The target is a toxin from Rhizobium: MSYRLTRRAADNIREIYRRGTEIFGEAQAEAYHLHLEYVFELIADNPQISPERTEITPPARVHPAGSHLVIYRLKDNGDVIIIAVPNARADWQDNFG

The starting antibody Fv, numbered sequentially along each chain: VH: QVQLVESGGGLIQPGGSLRLSCAASGFTFSKYAMSWVRQAPGKGLEWVSVIDHNGNTYYADSVKGRFTISRDNSKNTLYLQMNSLRAEDTAVYYCARMTKGVIPKMYWGQGTLVTVSS VL: QSALTQPPSASGSPGQSVTISCTGTSSDVGGYTPVSWYQQHPGKAPKLMIYEDSYRPSGVPDRFSGSKSGNTASLTVSGLQAEDEADYYCSSYIEDTNTIVFGGGTKLTVL

Modelled complex:
């Protein structure tokens, strides 16, 4: 099973890495980045691990990863699209309608 | 401290086989993708192969079918089995620890020389 | 497998700035494809200087900077010093194929 990242998700991951490097140092930022990739792979291997949330527009699934959330959807062909990786404590739902 | 130490290089005749090793320390080896990159004398860098943390492998077209990358996470060791060697395979072979995807970075070992000559 | 295009050489005098280009396509340099830069002194392993187009790892002097416009990435070395004399390689990771491509390399000479 595989996954793809949207532009927003890629930008989120880059910013997480940059900020983590500034705050905690490169070693810790890299370890967290590897953990995010592990969670993306877990989702790709089991796409229905989180229920679809219809209050989000368009509907999407939400799975935790450390201090962040992985927002994703499952395409009709079974592929996983990672839409965004917002901070779990931010008002991320405001950006989804 | 991250260290990558390549070994197994040497002189071999065309058509021969050679196995390179890369001993890794100072990081959690099993969590990283690992790569081989080579450099012919006086030439530029050429990517050879990568193995991800799950064991999936990818190869440059120039080595497909002849080279096999592998890893042993219990020994913190990366391998490159090189078969059917040709003169154009003569190069310094570098082991590299890498991240992939949106933050691709490589950290390199010292290299080991492979010379393929009659 | 295609190499990214770099000038084979570049030069500058101490204290000047030099820019090394790395040109590819929308699938290997352009868009969201991140570009890295590596410095290699003679007989030494390459060292990461820039990742994600423009970011410096810890320990790389701020006189090294990276940028990207369209399908061309650039490494600029300002305040040129003798120790900057080395070969420089751009690189990108092609996610669709899980492959890595390098530029042909640029020999930077400090005059």
């Amino acid at each position: 099973m595989s996954y793809r990242l949207t532009r927003r998700a890629a930008d989120n991951i880059r910013e997480i890495y940059r900020r983590g490097t500034e705050i905690f140092g490169e070693a810790q930022a890299e370890a967290y980045h590897l953990h995010l990739e592990y969670v993306f792979e877990l989702i790709a291997d089991n796409p229905q691990i989180s229920p679809e949330r219809t209050e989000i527009t368009p509907p999407a699934r939400v799975h935790p990863a450390g201090s962040h959330l992985v927002i994703y959807r499952l395409k009709d062909n079974g592929d996983v699209i990672i839409i965004a990786v917002p901070n779990a404590r931010a008002d991320w739902q405001d950006n989804f309608g | 401290q991250v260290q990558l130490v390549e070994s197994g290089g040497g002189l071999i005749q065309p058509g021969g086989s050679l196995r390179l090793s890369c001993a890794a320390s100072g990081f959690t080896f099993s969590k990283y993708a690992m790569s081989w990159v080579r450099q012919a004398p006086g030439k530029g860098l050429e990517w050879v192969s990568v193995i991800d943390h799950n064991g999936n492998t990818y190869y440059a077209d120039s080595v497909k079918g002849r080279f096999t990358i592998s890893r042993d996470n219990s020994k913190n060791t990366l391998y490159l089995q090189m078969n059917s060697l040709r003169a154009e395979d003569t190069a310094v072979y570098y082991c590299a620890r890498m991240t992939k995807g949106v933050i691709p970075k490589m950290y390199w070992g010292q290299g080991t020389l492979v010379t393929v000559s009659s | 497998q295609s190499a990214l295009t770099q000038p084979p050489s570049a030069s500058g005098s101490p204290g000047q700035s030099v820019t090394i280009s790395c040109t590819g396509t929308s699938s290997d340099v352009g868009g969201y494809t991140p570009v890295s830069w590596y410095q290699q002194h003679p007989g030494k392993a390459p060292k990461l200087m820039i990742y994600e187009d423009s970011y410096r790892p810890s320990g790389v002097p701020d006189r090294f900077s990276g940028s990207k416009s369209g399908n061309t990435a650039s490494l600029t070395v300002s305040g040129l010093q003798a120790e900057d004399e080395a070969d420089y390689y751009c690189s990108s990771y092609i996610e669709d194929t899980n492959t890595i491509v390098f530029g042909g390399g640029t020999k930077l000479t400090v005059l």

All structures and outcomes here are computed predictions, not laboratory measurements.

## Variant 1

Q: The first baseline is the starting design. Heavy-chain R97 forms a salt bridge with target E30, heavy-chain Y107 has no steady contact, and light-chain Y51 rests against target Y17. Do heavy-chain R to K at position 97 and Y to R at position 107, with light-chain Y to I at position 51, make a better predicted binder?

A: No, a far worse one, so the baseline stands. No reliable pose emerges, and the edits cannot be judged separately.

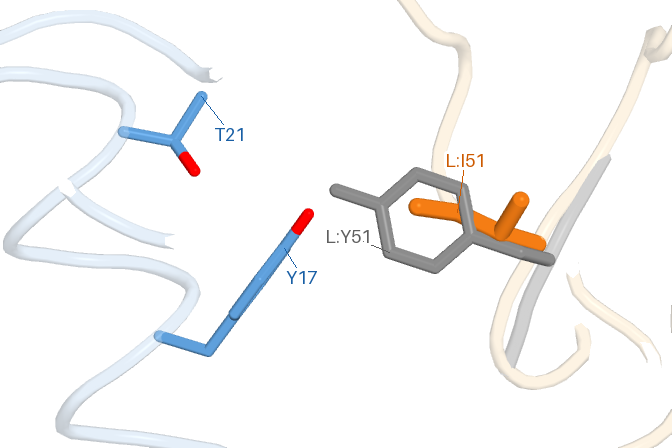
Light-chain Y to I at position 51, overlaid on the earlier pose near target Y17 and T21, with the old side chain gray, the new orange and the target blue. Here and below, any dashes link polar atoms that lie close in one sampled model; the text follows the consensus of the predictions, so the two can differ.

## Variant 2

Q: Heavy-chain K31 grazes target L34. How does K to R at position 31 affect predicted binding strength?

A: It increases, making this the baseline. Arginine also only grazes L34, so contacts do not explain the gain.

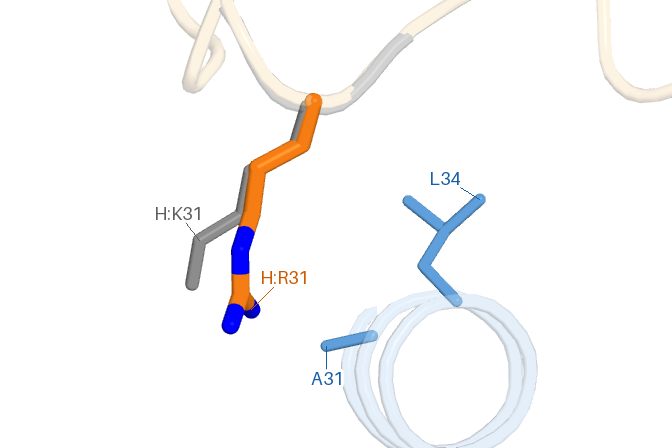
Heavy-chain K to R at position 31, with target A31 and L34.

## Variant 3

Q: Heavy-chain I103 packs against target Y17 and H33. Does I to M at position 103 enhance predicted binding?

A: No, it greatly reduces it and is dropped. The pose becomes uncertain, perhaps because flexible methionine fits between those rings less snugly than branched isoleucine.

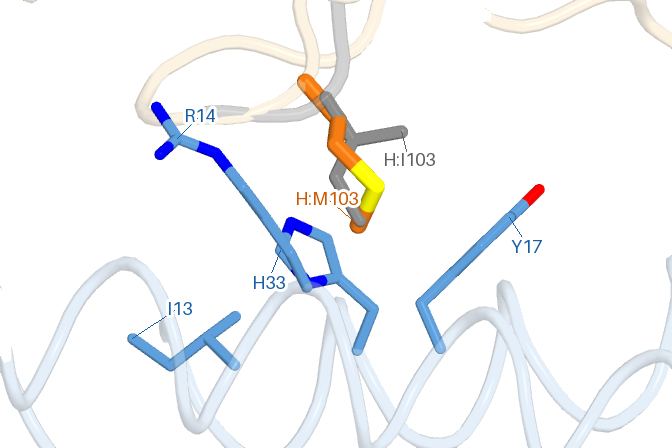
Heavy-chain I to M at position 103, with target I13, R14, Y17 and H33.

## Variant 4

Q: Heavy-chain R31 brushes target L34. Would R to D at position 31 help or hurt the modelled interaction?

A: Hurt, badly, so arginine stays. No convincing pose remains. A negative charge may suit this target helix poorly, since it carries E30, E37 and E41.

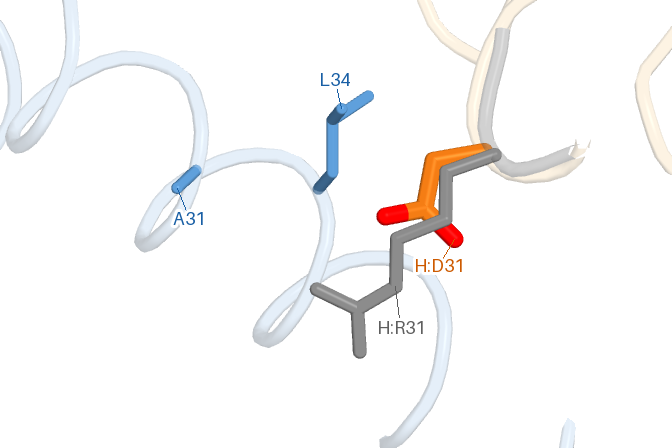
Heavy-chain R to D at position 31, overlaid on the earlier pose near target A31 and L34.

## Variant 5

Q: Heavy-chain Y32 hydrogen-bonds to target E30 and packs against E30 and L34. Light-chain Y55 hydrogen-bonds to and lies against target R18, and the light-chain S58 backbone bonds to target E26. Which way does predicted affinity shift with heavy-chain Y to F at position 32, plus light-chain Y to K at position 55 and S to G at position 58?

A: Sharply downward, and the baseline stays. The binder has no dependable placement. Losing both tyrosine hydroxyls may contribute, but no edit is isolated.

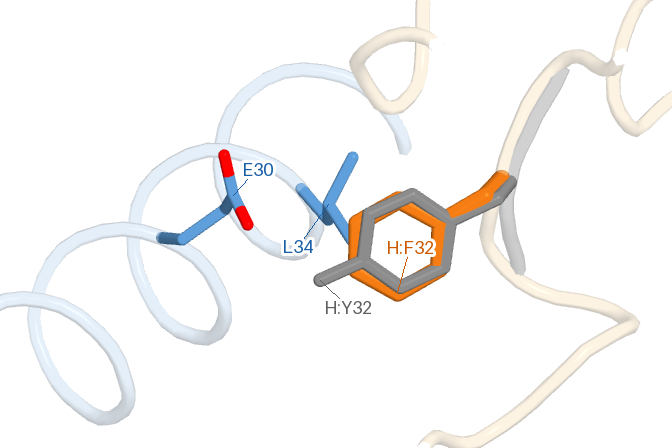
Heavy-chain Y to F at position 32, overlaid on the earlier pose near target E30 and L34.

## Variant 6

Q: Heavy-chain Y32 meets target E30 and L34, and light-chain Y51 meets target Y17. Light-chain Y32 packs against and hydrogen-bonds to target R7, while its backbone bonds to target R14. Do heavy-chain Y to Q at position 32, with light-chain Y to F at position 32 and Y to S at position 51, make a better predicted binder?

A: No, a much worse one, which is discarded. The pose is unresolved, possibly because too much aromatic packing and hydrogen bonding disappears together.

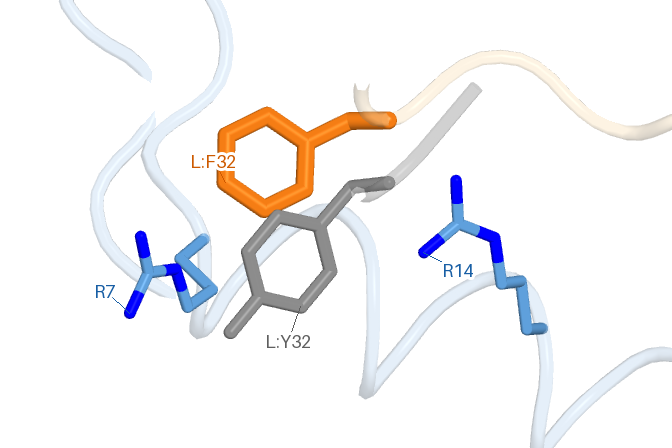
Light-chain Y to F at position 32, overlaid on the earlier pose near target R7 and R14.

## Variant 7

Q: Heavy-chain Y32 bonds to target E30, light-chain Y32 to target R7 and R14, and light-chain S58 to target E26. How is predicted binding strength affected by heavy-chain Y to F at position 32, with light-chain Y to L at position 32 and S to A at position 58?

A: It decreases, so the baseline holds. The phenylalanine still packs against target L34 and the leucine against target R7, but all three positions lose their hydrogen bonds. New contacts from heavy-chain K105 and Y107 to target E26 apparently do not compensate.

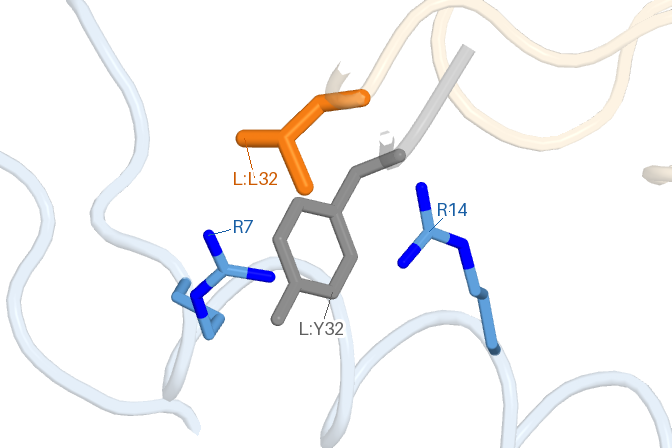
Light-chain Y to L at position 32, with target R7 and R14.

## Variant 8

Q: Heavy-chain Y107 has no steady contact, while light-chain R56 and P57 skim target E26. Do heavy-chain Y to D at position 107, with light-chain R to L at position 56 and P to L at position 57, enhance predicted binding?

A: No, they reduce it severely and are dropped. No trustworthy pose results. Such faint original contacts explain little, though a more negative surface near E26 could matter.

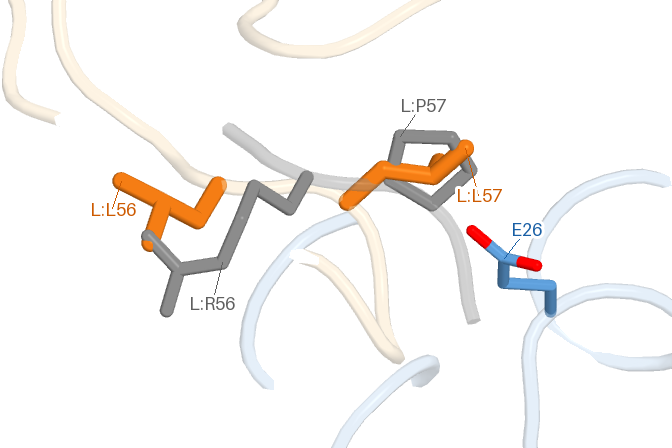
Light-chain R to L at position 56 and P to L at position 57, with target E26.

## Variant 9

Q: Heavy-chain S30 has no steady contact, heavy-chain T99 leans on target E30, and light-chain Y51 on target Y17. Would heavy-chain S to R at position 30 and T to L at position 99, with light-chain Y to I at position 51, help or hurt the modelled interaction?

A: Help, and all three enter the baseline. Heavy-chain L99 reaches target H33 and L34 as well as E30. Heavy-chain R30 makes no steady contact, light-chain I51 only grazes target Y17, and light-chain Y55 loses its bond to target R18. Leucine's broader nonpolar packing is a plausible cause, though it is not tested alone.

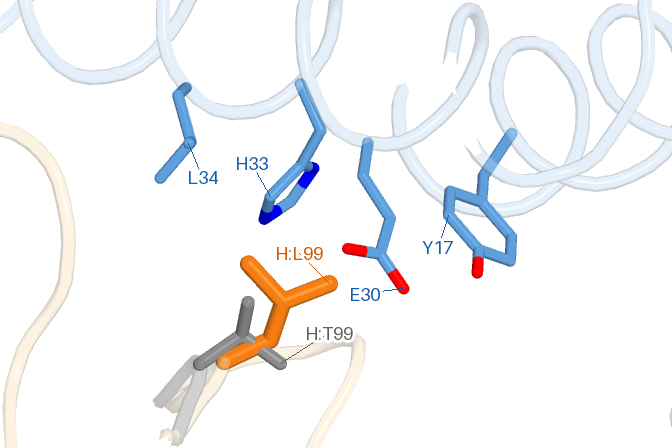
Heavy-chain T to L at position 99, with target Y17, E30, H33 and L34.

## Variant 10

Q: The light-chain S58 backbone hydrogen-bonds to target E26. Which way does S to E at position 58 shift predicted affinity?

A: Neither way, so serine stays. Glutamate keeps that bond, adds one to the E26 backbone and packs against target T21 and E26. Repulsion between the neighbouring glutamates may cancel these gains.

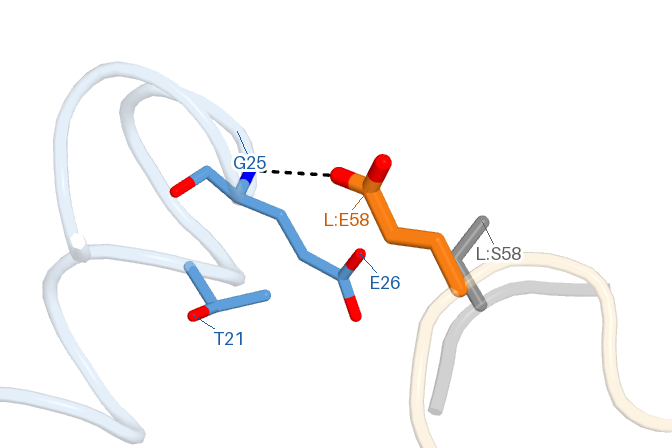
Light-chain S to E at position 58, with target T21, G25 and E26.

## Variant 11

Q: Light-chain S58 still bonds to target E26 through its backbone. Does S to V at position 58 make a better predicted binder?

A: No, it is about the same and is not kept. Valine merely brushes target T21 and E26, suggesting the lost bond contributes little.

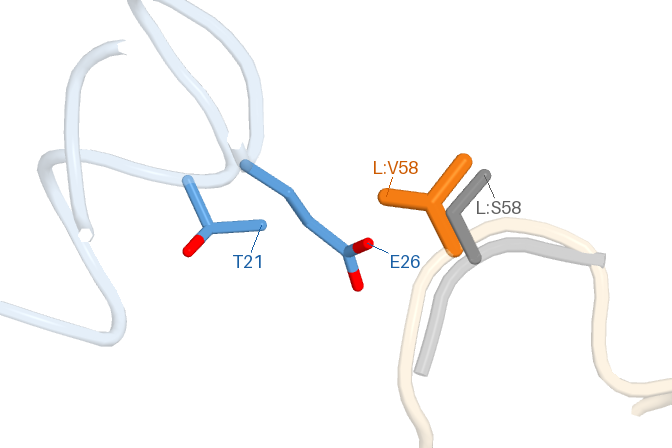
Light-chain S to V at position 58, with target T21 and E26.

## Variant 12

Q: Heavy-chain I103 now sits against target R14, Y17 and H33. How does I to H at position 103 affect predicted binding strength?

A: It falls steeply, so isoleucine stays. Histidine keeps those neighbours and adds target I13, but more contact need not mean a better fit. Since methionine also fares poorly, the site seems to prefer isoleucine's compact, nonpolar shape.

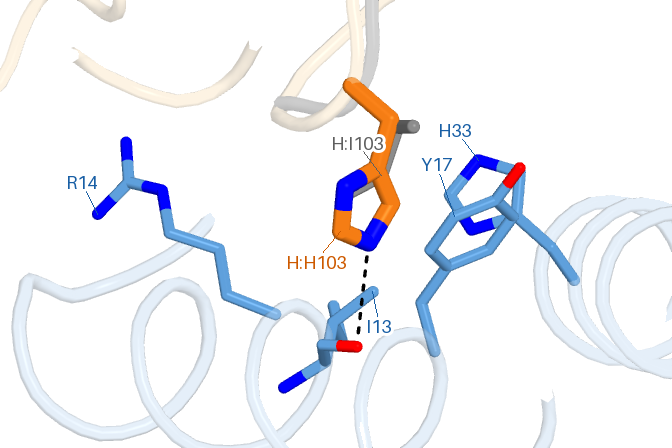
Heavy-chain I to H at position 103, with target I13, R14, Y17 and H33.

## Variant 13

Q: Heavy-chain N56 has no steady target contact. Does N to D at position 56 enhance predicted binding?

A: No, it is essentially unaltered, as is the baseline. Aspartate finds no partner either, which probably makes its charge harmless here.

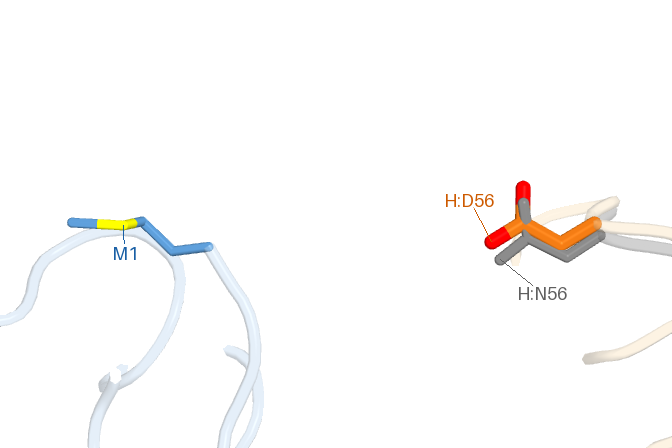
Heavy-chain N to D at position 56, with target M1.

## Variant 14

Q: Heavy-chain R31 packs against target L34, heavy-chain L99 against target E30, H33 and L34, and heavy-chain I103 against target R14, Y17 and H33. Would heavy-chain R to W at position 31, L to I at position 99 and I to P at position 103 help or hurt the modelled interaction?

A: Hurt, greatly, and none is kept. There is no credible pose. Proline is a suspect, given the sensitivity of position 103, but any of the edits could contribute.

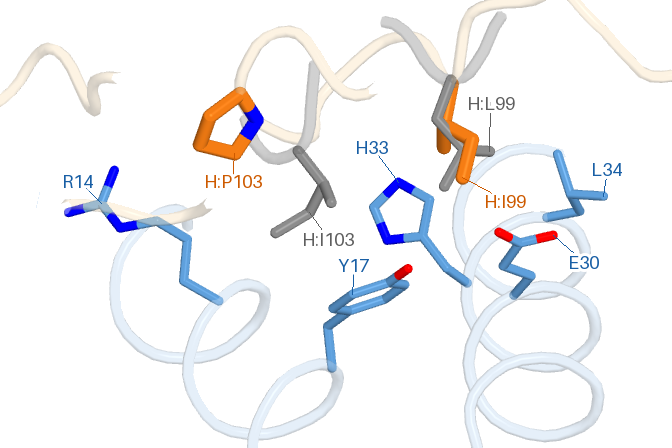
Heavy-chain L to I at position 99 and I to P at position 103, with target R14, Y17, E30, H33 and L34.

## Variant 15

Q: Heavy-chain K105 hydrogen-bonds to target Y17 and forms a salt bridge with target E30. Which way does K to R at position 105 shift predicted affinity?

A: Far downward, so lysine stays. Arginine keeps both interactions and adds a salt bridge to target E26, so contacts do not explain the drop. Its bulkier tip may fit poorly.

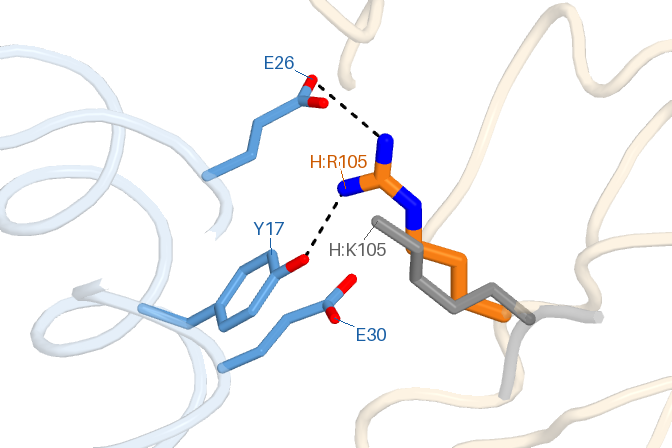
Heavy-chain K to R at position 105, with target Y17, E26 and E30.

## Variant 16

Q: Light-chain D53 has no steady target contact. Does D to A at position 53 make a better predicted binder?

A: Yes, and it becomes the baseline. Alanine makes no steady contact either, but its neighbours change partners. Light-chain Y55 leaves target R18 to pack against target Y17 and T21 and hydrogen-bond to target E26. Light-chain E52 loses target R14 and R18. The benefit seems indirect, perhaps because the loop settles differently without the charge.

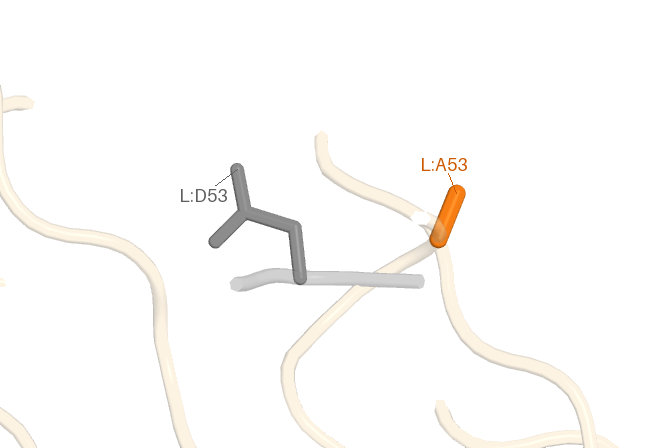
Light-chain D to A at position 53, with the old binder overlaid on the new pose and no target residue close enough to draw.

## Variant 17

Q: Heavy-chain V102 packs against target A10, I13 and R14, while light-chain G31 and T97 have no steady contacts. How is predicted binding strength affected by heavy-chain V to I at position 102, with light-chain G to Y at position 31 and T to V at position 97?

A: It hardly changes, so the baseline holds. Heavy-chain I102 trades target R14 for L5. Light-chain Y31 packs against target R7 and bonds to target D11 and R14, light-chain Y32 gains target L5 and T6, and light-chain V97 stays out of contact. The added contacts bring no evident net benefit.

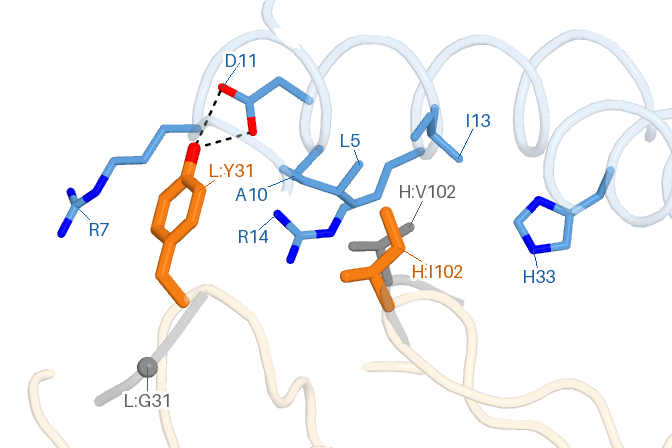
Heavy-chain V to I at position 102 and light-chain G to Y at position 31, with target L5, R7, A10, D11, I13, R14 and H33.

## Variant 18

Q: Heavy-chain R97 forms a salt bridge with target E30. Does R to K at position 97 enhance predicted binding?

A: No, it is about the same, and arginine stays. Lysine keeps the bridge, so either positive side chain seems adequate. With light-chain I51 also tolerated, heavy-chain Y to R at position 107 becomes the main suspect in variant 1, although the baseline has since changed.

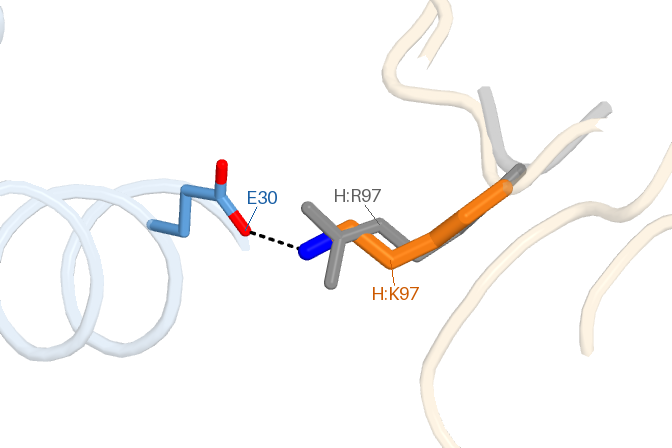
Heavy-chain R to K at position 97, with target E30.

## What the predictions favor

The best design is variant 16: VH: QVQLVESGGGLIQPGGSLRLSCAASGFTFRRYAMSWVRQAPGKGLEWVSVIDHNGNTYYADSVKGRFTISRDNSKNTLYLQMNSLRAEDTAVYYCARMLKGVIPKMYWGQGTLVTVSS VL: QSALTQPPSASGSPGQSVTISCTGTSSDVGGYTPVSWYQQHPGKAPKLMIIEASYRPSGVPDRFSGSKSGNTASLTVSGLQAEDEADYYCSSYIEDTNTIVFGGGTKLTVL

It carries heavy-chain R30, R31 and L99 and light-chain I51 and A53. It is predicted to bind far better than the start, with moderate confidence in its interface.

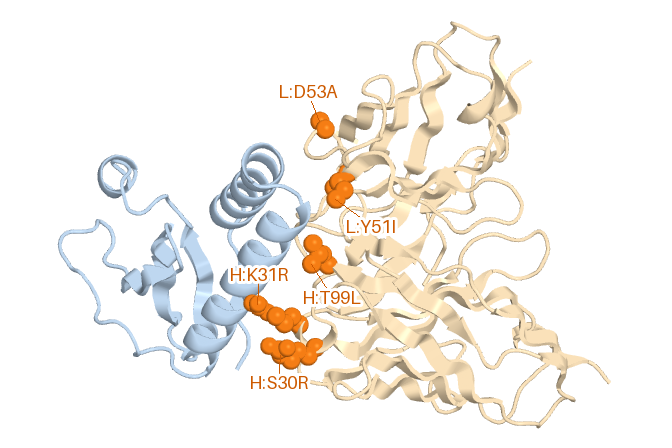
The final complex, with the target pale blue, the binder pale orange and side chains that differ from the start as orange spheres.

The predictions favor nonpolar packing on the target's helices: heavy-chain leucine 99 against Y17, E30, H33 and L34, isoleucine 103 against R14, Y17 and H33, and valine 102 against A10, I13 and R14. Beside these, target E30 takes a hydrogen bond from heavy-chain Y32 and salt bridges from a positive residue at heavy-chain 97 and from lysine at 105. Heavy-chain H53 bonds to target E41. Light-chain Y32 covers target R7, and light-chain Y55 meets target Y17, T21 and E26.

The predictions also favor arginine at heavy-chain 31 and alanine at light-chain 53, while heavy-chain 56 and light-chain 58 appear tolerant. They argue against aspartate at heavy-chain 31, replacing heavy-chain I103, arginine at heavy-chain 105, and removing several interface tyrosines together. Charged residues at heavy-chain 107 deserve caution, though neither is tested alone.